The target is a heavy-metal-associated domain-containing protein from Alkalihalobacillus.

Target sequence: MGILIERMCGVEERCEMVEETTIAIKGMTSYQCHSTIRSALLDLAGVFAVEIYLDEEKGVITYDENKVSINELTSLIQRKGYDVE

Starting nanobody, numbered sequentially along the chain: EVQLVESGGGLVQPGGSLRLSCAASDYISSFRAMGWYRQAPGKGREFVAAIFRFGFTLYADSVKGRFTISRDNSKNTVYLQMNSLRAEDTAVYYCAAASLRSRELGYWGQGTQVTVSS

This is the structural model for those sequences.
Amino acid sequence: MGILIERMCGVEERCEMVEETTIAIKGMTSYQCHSTIRSALLDLAGVFAVEIYLDEEKGVITYDENKVSINELTSLIQRKGYDVE
Amino acid sequence: EVQLVESGGGLVQPGGSLRLSCAASDYISSFRAMGWYRQAPGKGREFVAAIFRFGFTLYADSVKGRFTISRDNSKNTVYLQMNSLRAEDTAVYYCAAASLRSRELGYWGQGTQVTVSS
């Protein structure tokens, strides 16, 4: 669950709910996996930052929980052909 | 108990710079995030900047490009470099932290006054 950051909070507007999560990603066998996964995740609305660690088989994703869910992040990775644990 | 102690506040002219420090009594690598909030007289507390455990930084729009948050894990300290200061930056600045197991900023410092005045 994210940390509430009230950057643009108003009566009618949702505050940013920033979360930083680590997702285990299996099947990353080349450096091009890094670029493919990172670019796909950054295209989702609400994803702020992505760091892929090939050696550690993980990705660290910083995102707005109000705009994108952990399930959407994991589904995207799976659609690109990688297992998520 | 975790304690956060702010320092570096003061009086400065518009256009000037200040560097705030927040020293923690525990390893800052054990927090999910640390950040700065500020409160001007008669107003609510507002977000200024945050740095997350893995290095992502986030800024309020009103300070983006002028303020830089950073940390030094060896000194258990988070910094706020404030450049191009304006009168509207006048406030008490609070350091805050969230533990790895908490959704909330459960730790707060006592605050340090920043006054921007000609």

All structures and effects described here were computed, by predicting each complex and evaluating its interface, rather than measured.

## Mutant 1: position 105

The first replacement was leucine 105 to alanine in the binder's CDR3. The starting nanobody could not be placed reliably on the target, so Leu105 had no known partners. The mutant was predicted to bind more weakly and was dropped. Its placement was also uncertain, leaving the comparison doubtful and unexplained.

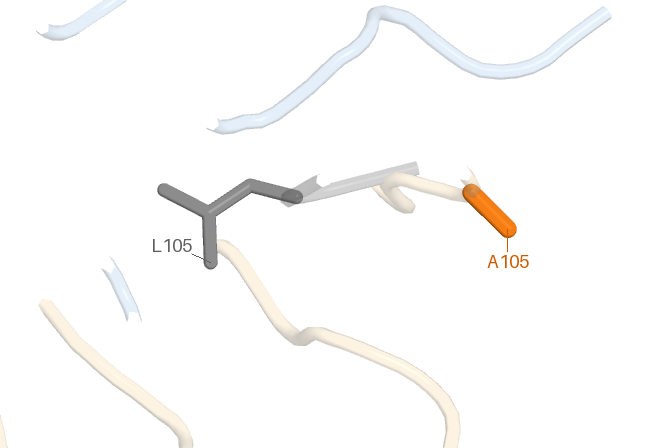
Leucine 105 to alanine is shown with the old binder overlaid on the new pose, old side chain gray and new orange; target residues, blue in other close-ups, are too distant to appear. Throughout, dashed lines are the polar contacts of just the one model drawn; a bond that most other predictions lack is treated as absent in the text.

## Mutant 2: positions 32, 54, 58 and 105

This mutant combined arginine 32 to phenylalanine in CDR1, phenylalanine 54 to methionine and leucine 58 to isoleucine in CDR2, and leucine 105 to phenylalanine. None of the old residues had dependable contacts.

It was predicted to bind more tightly and became the parent sequence. Phe32 lay against the target's Ile3, Glu19 and Glu20, Met54 against Glu51 and Val60, Ile58 against Ile5 and Arg7, and Phe105 against Ile3. Covering hydrophobic side chains on the target's strands probably helped, though this comparison could not credit any one replacement.

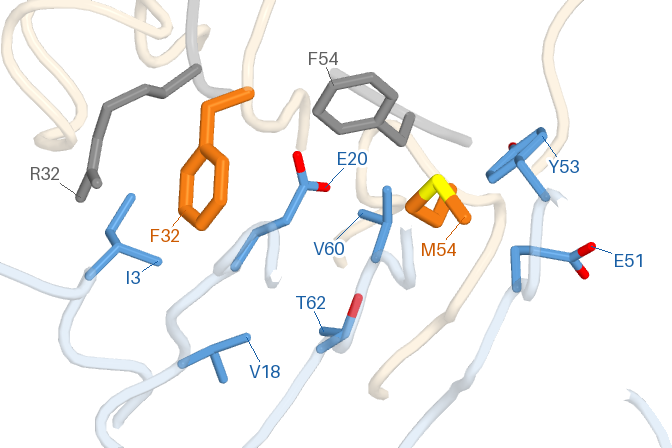
Phenylalanine 54 to methionine and arginine 32 to phenylalanine are shown with target Ile3, Glu20, Glu51 and Val60.

## Mutant 3: position 33

In CDR1, alanine 33 to valine altered a residue with no consistent target contact. The replacement was predicted to boost binding and joined the parent sequence. Val33 only grazed the target's Ile3, but the binder's Arg103 gained contacts with Met1, Gly2 and Ile3. The larger side chain may have helped indirectly by positioning CDR3.

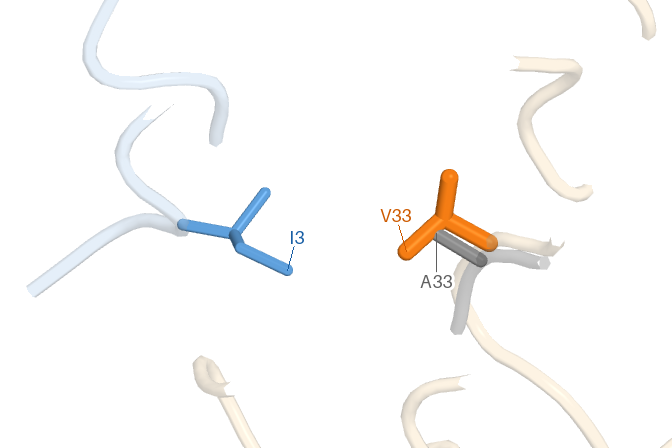
Alanine 33 to valine is shown beside target Ile3.

## Mutant 4: positions 56, 58, 103 and 105

The replacements were phenylalanine 56 to isoleucine, isoleucine 58 to valine, arginine 103 to lysine and phenylalanine 105 to arginine. On the target, Phe56 had touched Phe48, Ile58 had touched Ile5 and Arg7, and Phe105 had covered Ile3 and Ile5. Arg103 had lain along Met1 through Ile3 and formed a salt bridge with Glu19.

Predicted binding was much weaker, with no reliable placement. Shrinking hydrophobic side chains and putting a charge beside the target's isoleucines were plausible but inseparable causes.

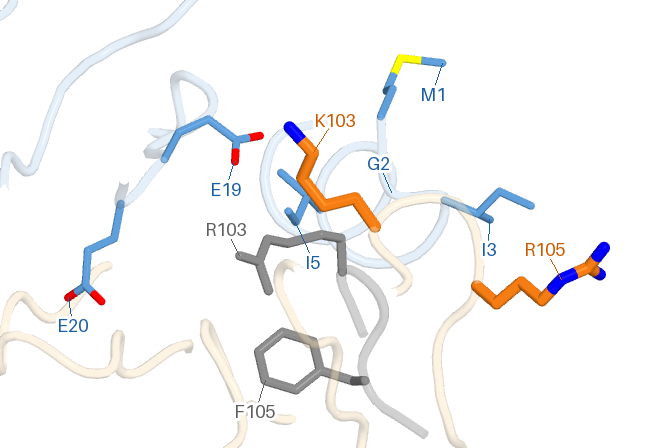
Arginine 103 to lysine and phenylalanine 105 to arginine are shown with target Met1, Ile3, Ile5 and Glu19.

## Mutant 5: positions 32, 99, 102 and 105

Here phenylalanine 32 to arginine accompanied serine 99 to threonine, serine 102 to arginine and phenylalanine 105 to serine. Between them, the phenylalanines had covered the target's Ile3, Ile5 and Val18 through Glu20, while the CDR3 serines had no steady partners.

The combination was predicted to diminish binding sharply, and left the docking uncertain. Losing both rings around Ile3 seemed the likeliest reason, although the serine replacements may have contributed.

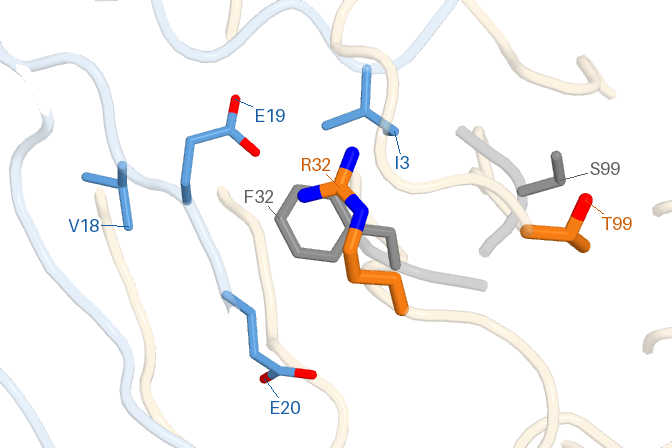
Phenylalanine 32 to arginine and serine 99 to threonine are shown with target Ile3, Val18, Glu19 and Glu20.

## Mutant 6: position 104

Glutamate 104 to glycine removed a CDR3 side chain that just brushed the target's Ile3. This mutant was predicted to bind far more weakly and had no trustworthy position on the target. So slight a contact did not explain the loss; glycine may have loosened the loop carrying Arg103 and Phe105.

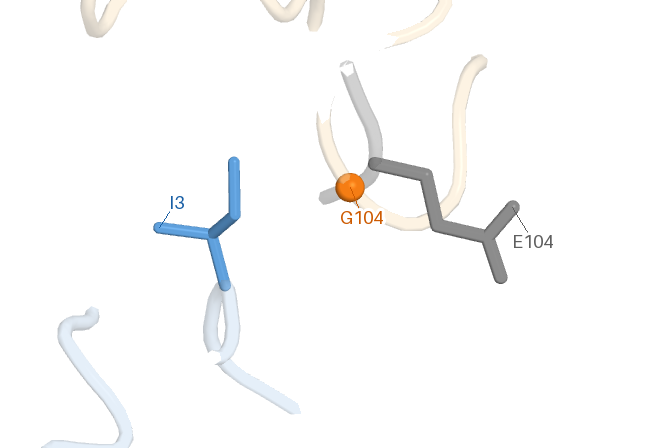
Glutamate 104 to glycine is overlaid on the parent's pose beside target Ile3.

## Mutant 7: positions 54, 56, 98 and 103

This set comprised methionine 54 to lysine, phenylalanine 56 to asparagine, alanine 98 to tyrosine and arginine 103 to histidine. Met54 had rested on the target's Glu51 and Val60, Phe56 on Phe48, and Ala98 lightly on Ile3. Arg103 had spanned the target's N-terminus and Glu19.

Together they were predicted to diminish binding greatly, and no dependable complex emerged. A more polar CDR2 or crowding by Tyr98 could have been responsible, but neither was isolated.

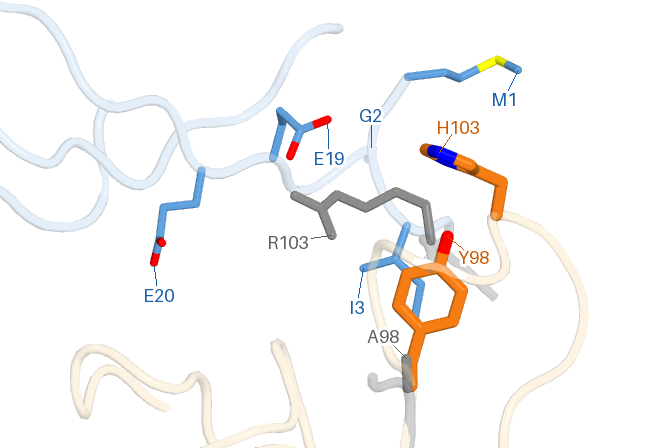
Arginine 103 to histidine and alanine 98 to tyrosine are overlaid on the parent's pose near target Met1, Ile3 and Glu19.

## Mutant 8: position 54

Methionine 54 to phenylalanine restored the starting residue at a position touching the target's Glu51 and Val60. The mutant was predicted to bind much more weakly.

The ring kept Val60 but exchanged Glu51 for Glu20. Although the binder's Phe56 gained Ala49 and Thr62, Phe32 lost Val18 and Glu19, and Phe52 lost Ile5. The rigid ring apparently shifted the binder where flexible methionine had fitted.

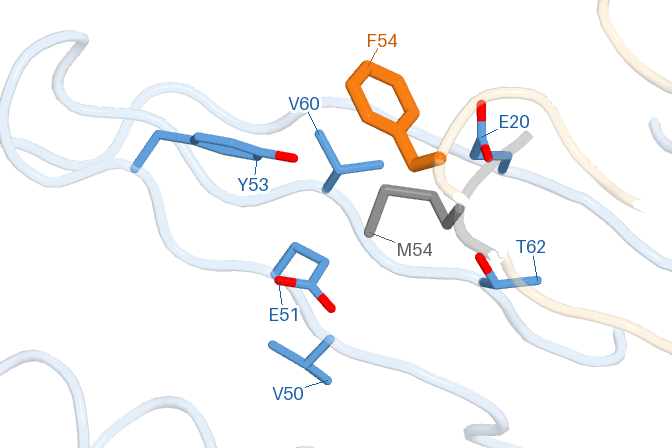
Methionine 54 to phenylalanine is shown with target Glu20, Glu51 and Val60.

## Mutant 9: position 32

Phenylalanine 32 to tyrosine added a hydroxyl to the ring contacting the target's Ile3, Val18, Glu19 and Glu20. That was predicted to diminish binding severely, and the binder could no longer be placed with confidence. The site may have lacked room or a hydrogen-bonding partner for the hydroxyl.

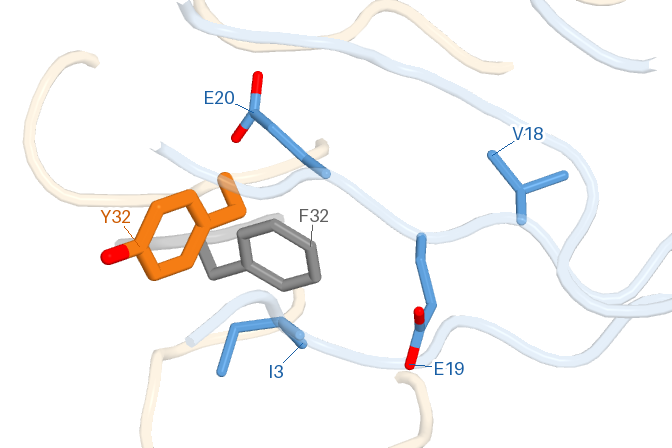
Phenylalanine 32 to tyrosine is shown with target Ile3, Val18, Glu19 and Glu20.

## Mutant 10: position 103

Arginine 103 to tyrosine exchanged the residue that lined the target's Met1 through Ile3 and paired with Glu19. Predicted binding was essentially unchanged, and the parent sequence kept arginine.

Tyr103 retained only Met1. However, the binder's Arg101 now formed a salt bridge with Glu19 and a hydrogen bond to the Glu20 backbone, while Val33 settled against Ile3. These neighbors probably compensated.

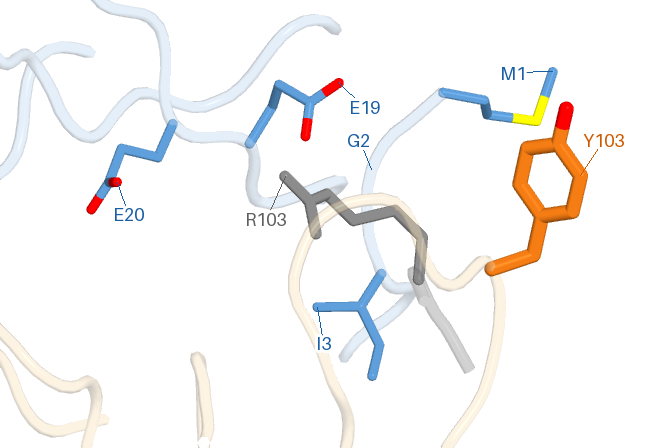
Arginine 103 to tyrosine is shown with target Met1, Gly2, Ile3 and Glu19.

## Mutant 11: positions 32, 103, 104 and 105

Phenylalanine 32 to leucine came with arginine 103 to tryptophan, glutamate 104 to aspartate and phenylalanine 105 to leucine. All the old residues had touched the target's Ile3, Glu104 only faintly, and Arg103 had also paired with Glu19.

The mutant was predicted to bind far more weakly, without a credible docking arrangement. Leucine preserved hydrophobicity, so the rings' shape may have mattered, but the other replacements clouded that inference.

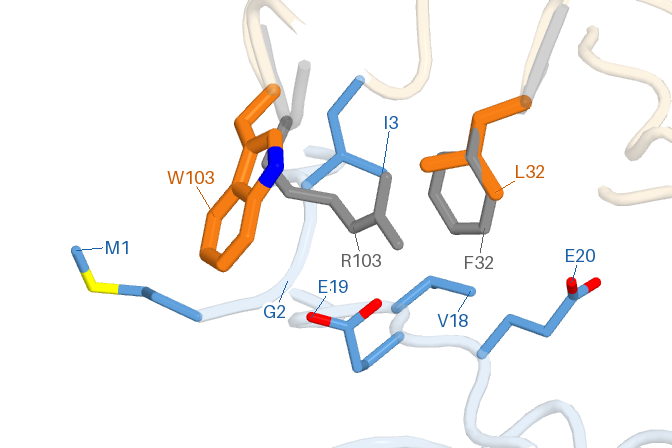
Arginine 103 to tryptophan and phenylalanine 32 to leucine are overlaid on the parent's pose near target Met1, Ile3, Val18 and Glu19.

## Mutant 12: position 59

Tyrosine 59 to glutamine changed a CDR2 residue in marginal contact with the target's Arg7. It was predicted to boost binding and was carried into the parent sequence.

Gln59 remained just as marginal. Nearby, the binder's framework Asp61 lost contact with Cys9 but gained a backbone-to-backbone hydrogen bond with Arg7. The smaller side chain may have let the main chains align.

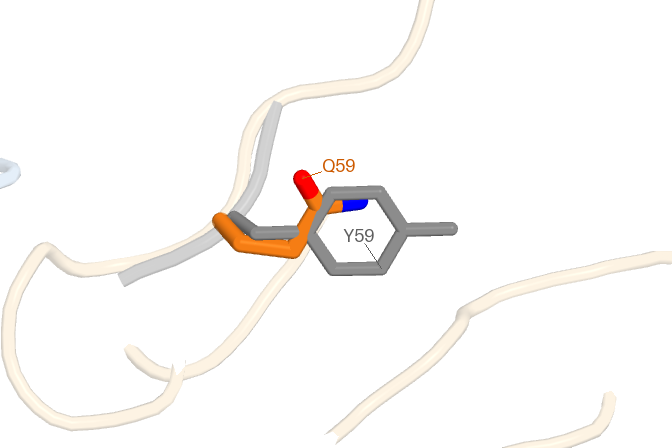
Tyrosine 59 to glutamine is shown with no target residue close enough to draw.

## Mutant 13: position 32

Phenylalanine 32 to histidine swapped the ring lying on the target's Ile3, Glu19 and Glu20. Much weaker binding was predicted.

His32 left Ile3 and only skimmed Met1, Glu19 and Glu20. Despite new contacts elsewhere, the binder's Arg53 lost its salt bridge with Glu20, and Met54 lost Glu51. As with tyrosine, a more polar ring seemed poorly suited to this site.

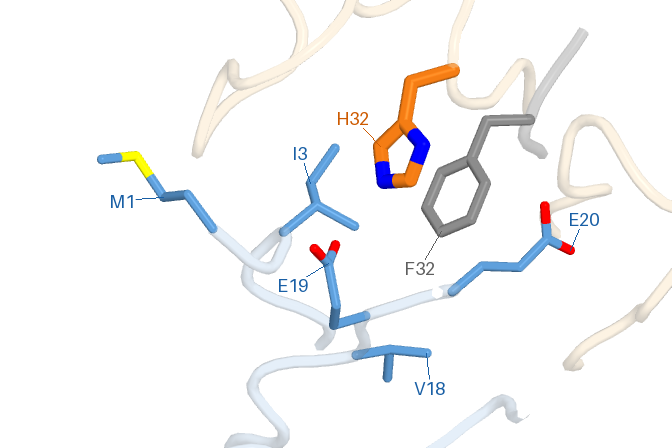
Phenylalanine 32 to histidine is shown with target Met1, Ile3, Glu19 and Glu20.

## Mutant 14: position 53

In CDR2, arginine 53 to phenylalanine replaced the salt-bridge partner of the target's Glu20. This was predicted to diminish binding greatly.

Phe53 hardly reached Glu20. The binder's Met54 gained a backbone hydrogen bond to that glutamate, but Arg103 lost close contact with Ile3 and Glu19, and Phe105 lost Ile5. The charge pair had probably helped orient the whole binder.

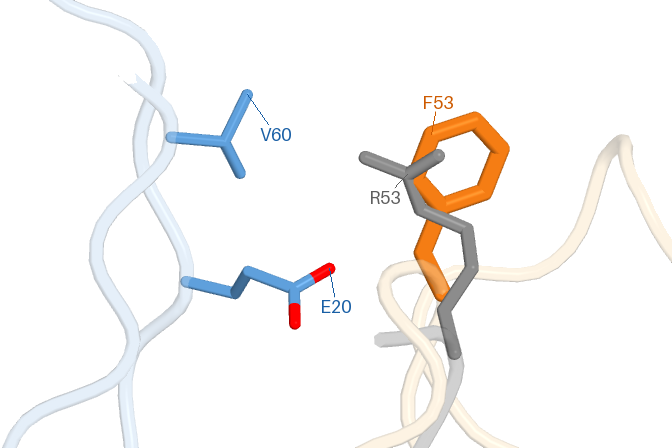
Arginine 53 to phenylalanine is shown with target Glu20 and Val60.

## Mutant 15: positions 52, 53, 56 and 105

The replacements were phenylalanine 52 to arginine, arginine 53 to methionine, phenylalanine 56 to tyrosine and phenylalanine 105 to tyrosine. Phe52 had covered the target's Ile3, Ile5 and Val18, Arg53 had paired with Glu20, Phe56 had met Phe48, and Phe105 had touched Ile3 and Ile5.

The mutant was predicted to bind much more weakly, and its position was unresolved. Burying a charge among hydrophobic residues and losing the salt bridge were both plausible causes.

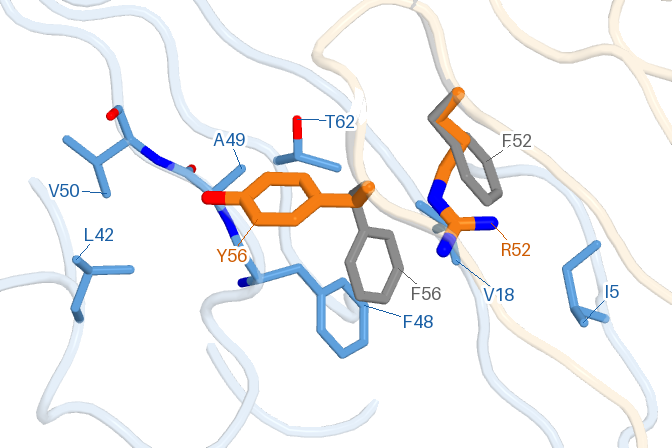
Phenylalanine 52 to arginine and phenylalanine 56 to tyrosine are overlaid on the parent's pose near target Ile5, Val18 and Phe48.

## Mutant 16: position 54

Methionine 54 to phenylalanine was repeated in the parent sequence carrying Gln59, where Met54 touched the target's Ala49, Val50, Glu51 and Val60. It was again predicted to diminish binding sharply.

Phe54 contacted Glu20 and Val60, while the binder's Phe32 lost Glu19 and Glu20, and Arg103 lost Gly2. The repeat supported the idea that this ring displaced other contacts.

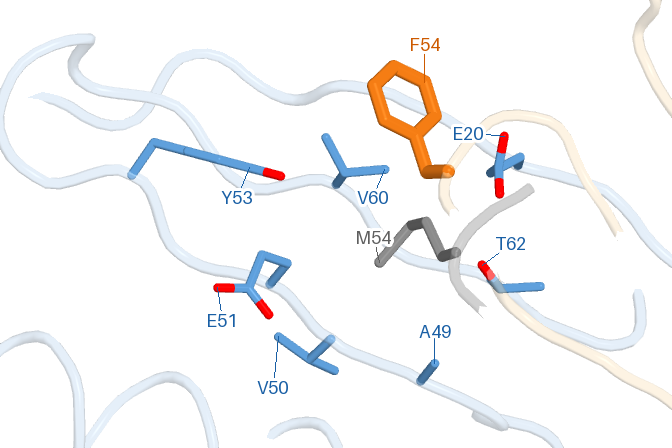
Methionine 54 to phenylalanine is shown with target Glu20, Ala49, Val50, Glu51 and Val60.

## What the predictions favored

The best design was mutant 12, carrying Phe32, Val33, Met54, Ile58, Gln59 and Phe105. It was predicted to bind far more tightly than the start, with moderate confidence in its interface.

Final sequence: EVQLVESGGGLVQPGGSLRLSCAASDYISSFFVMGWYRQAPGKGREFVAAIFRMGFTIQADSVKGRFTISRDNSKNTVYLQMNSLRAEDTAVYYCAAASLRSREFGYWGQGTQVTVSS

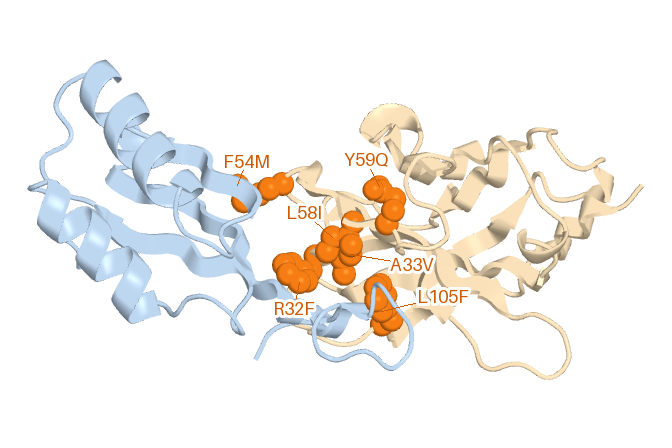
The final complex is shown with the target pale blue, the binder pale orange and side chains differing from the start as orange spheres.

The predictions favored hydrophobic cover for the target's Ile3, Ile5 and Val18, supplied by the binder's Phe32, Phe47, Phe52, Ile58 and Phe105, with Phe56 meeting the target's Phe48. Of these, only Phe32 was tested alone. Flexible Met54 suited the strand surface around Val50 and Val60.

Around that core, they favored Arg53 opposite the target's Glu20 and a CDR3 arginine near Glu19, although position 103 tolerated tyrosine when Arg101 took over. Val33 and Gln59 seemed to help indirectly. The binder's Asp61 joined the target's Arg7 backbone and formed a salt bridge with Arg14, while binder Lys64 remained an untested like charge near Arg7.

The replacements to avoid, by these predictions, were more polar rings at 32, phenylalanine at 53 or 54, glycine at 104, and combinations that stripped several hydrophobic contacts at once.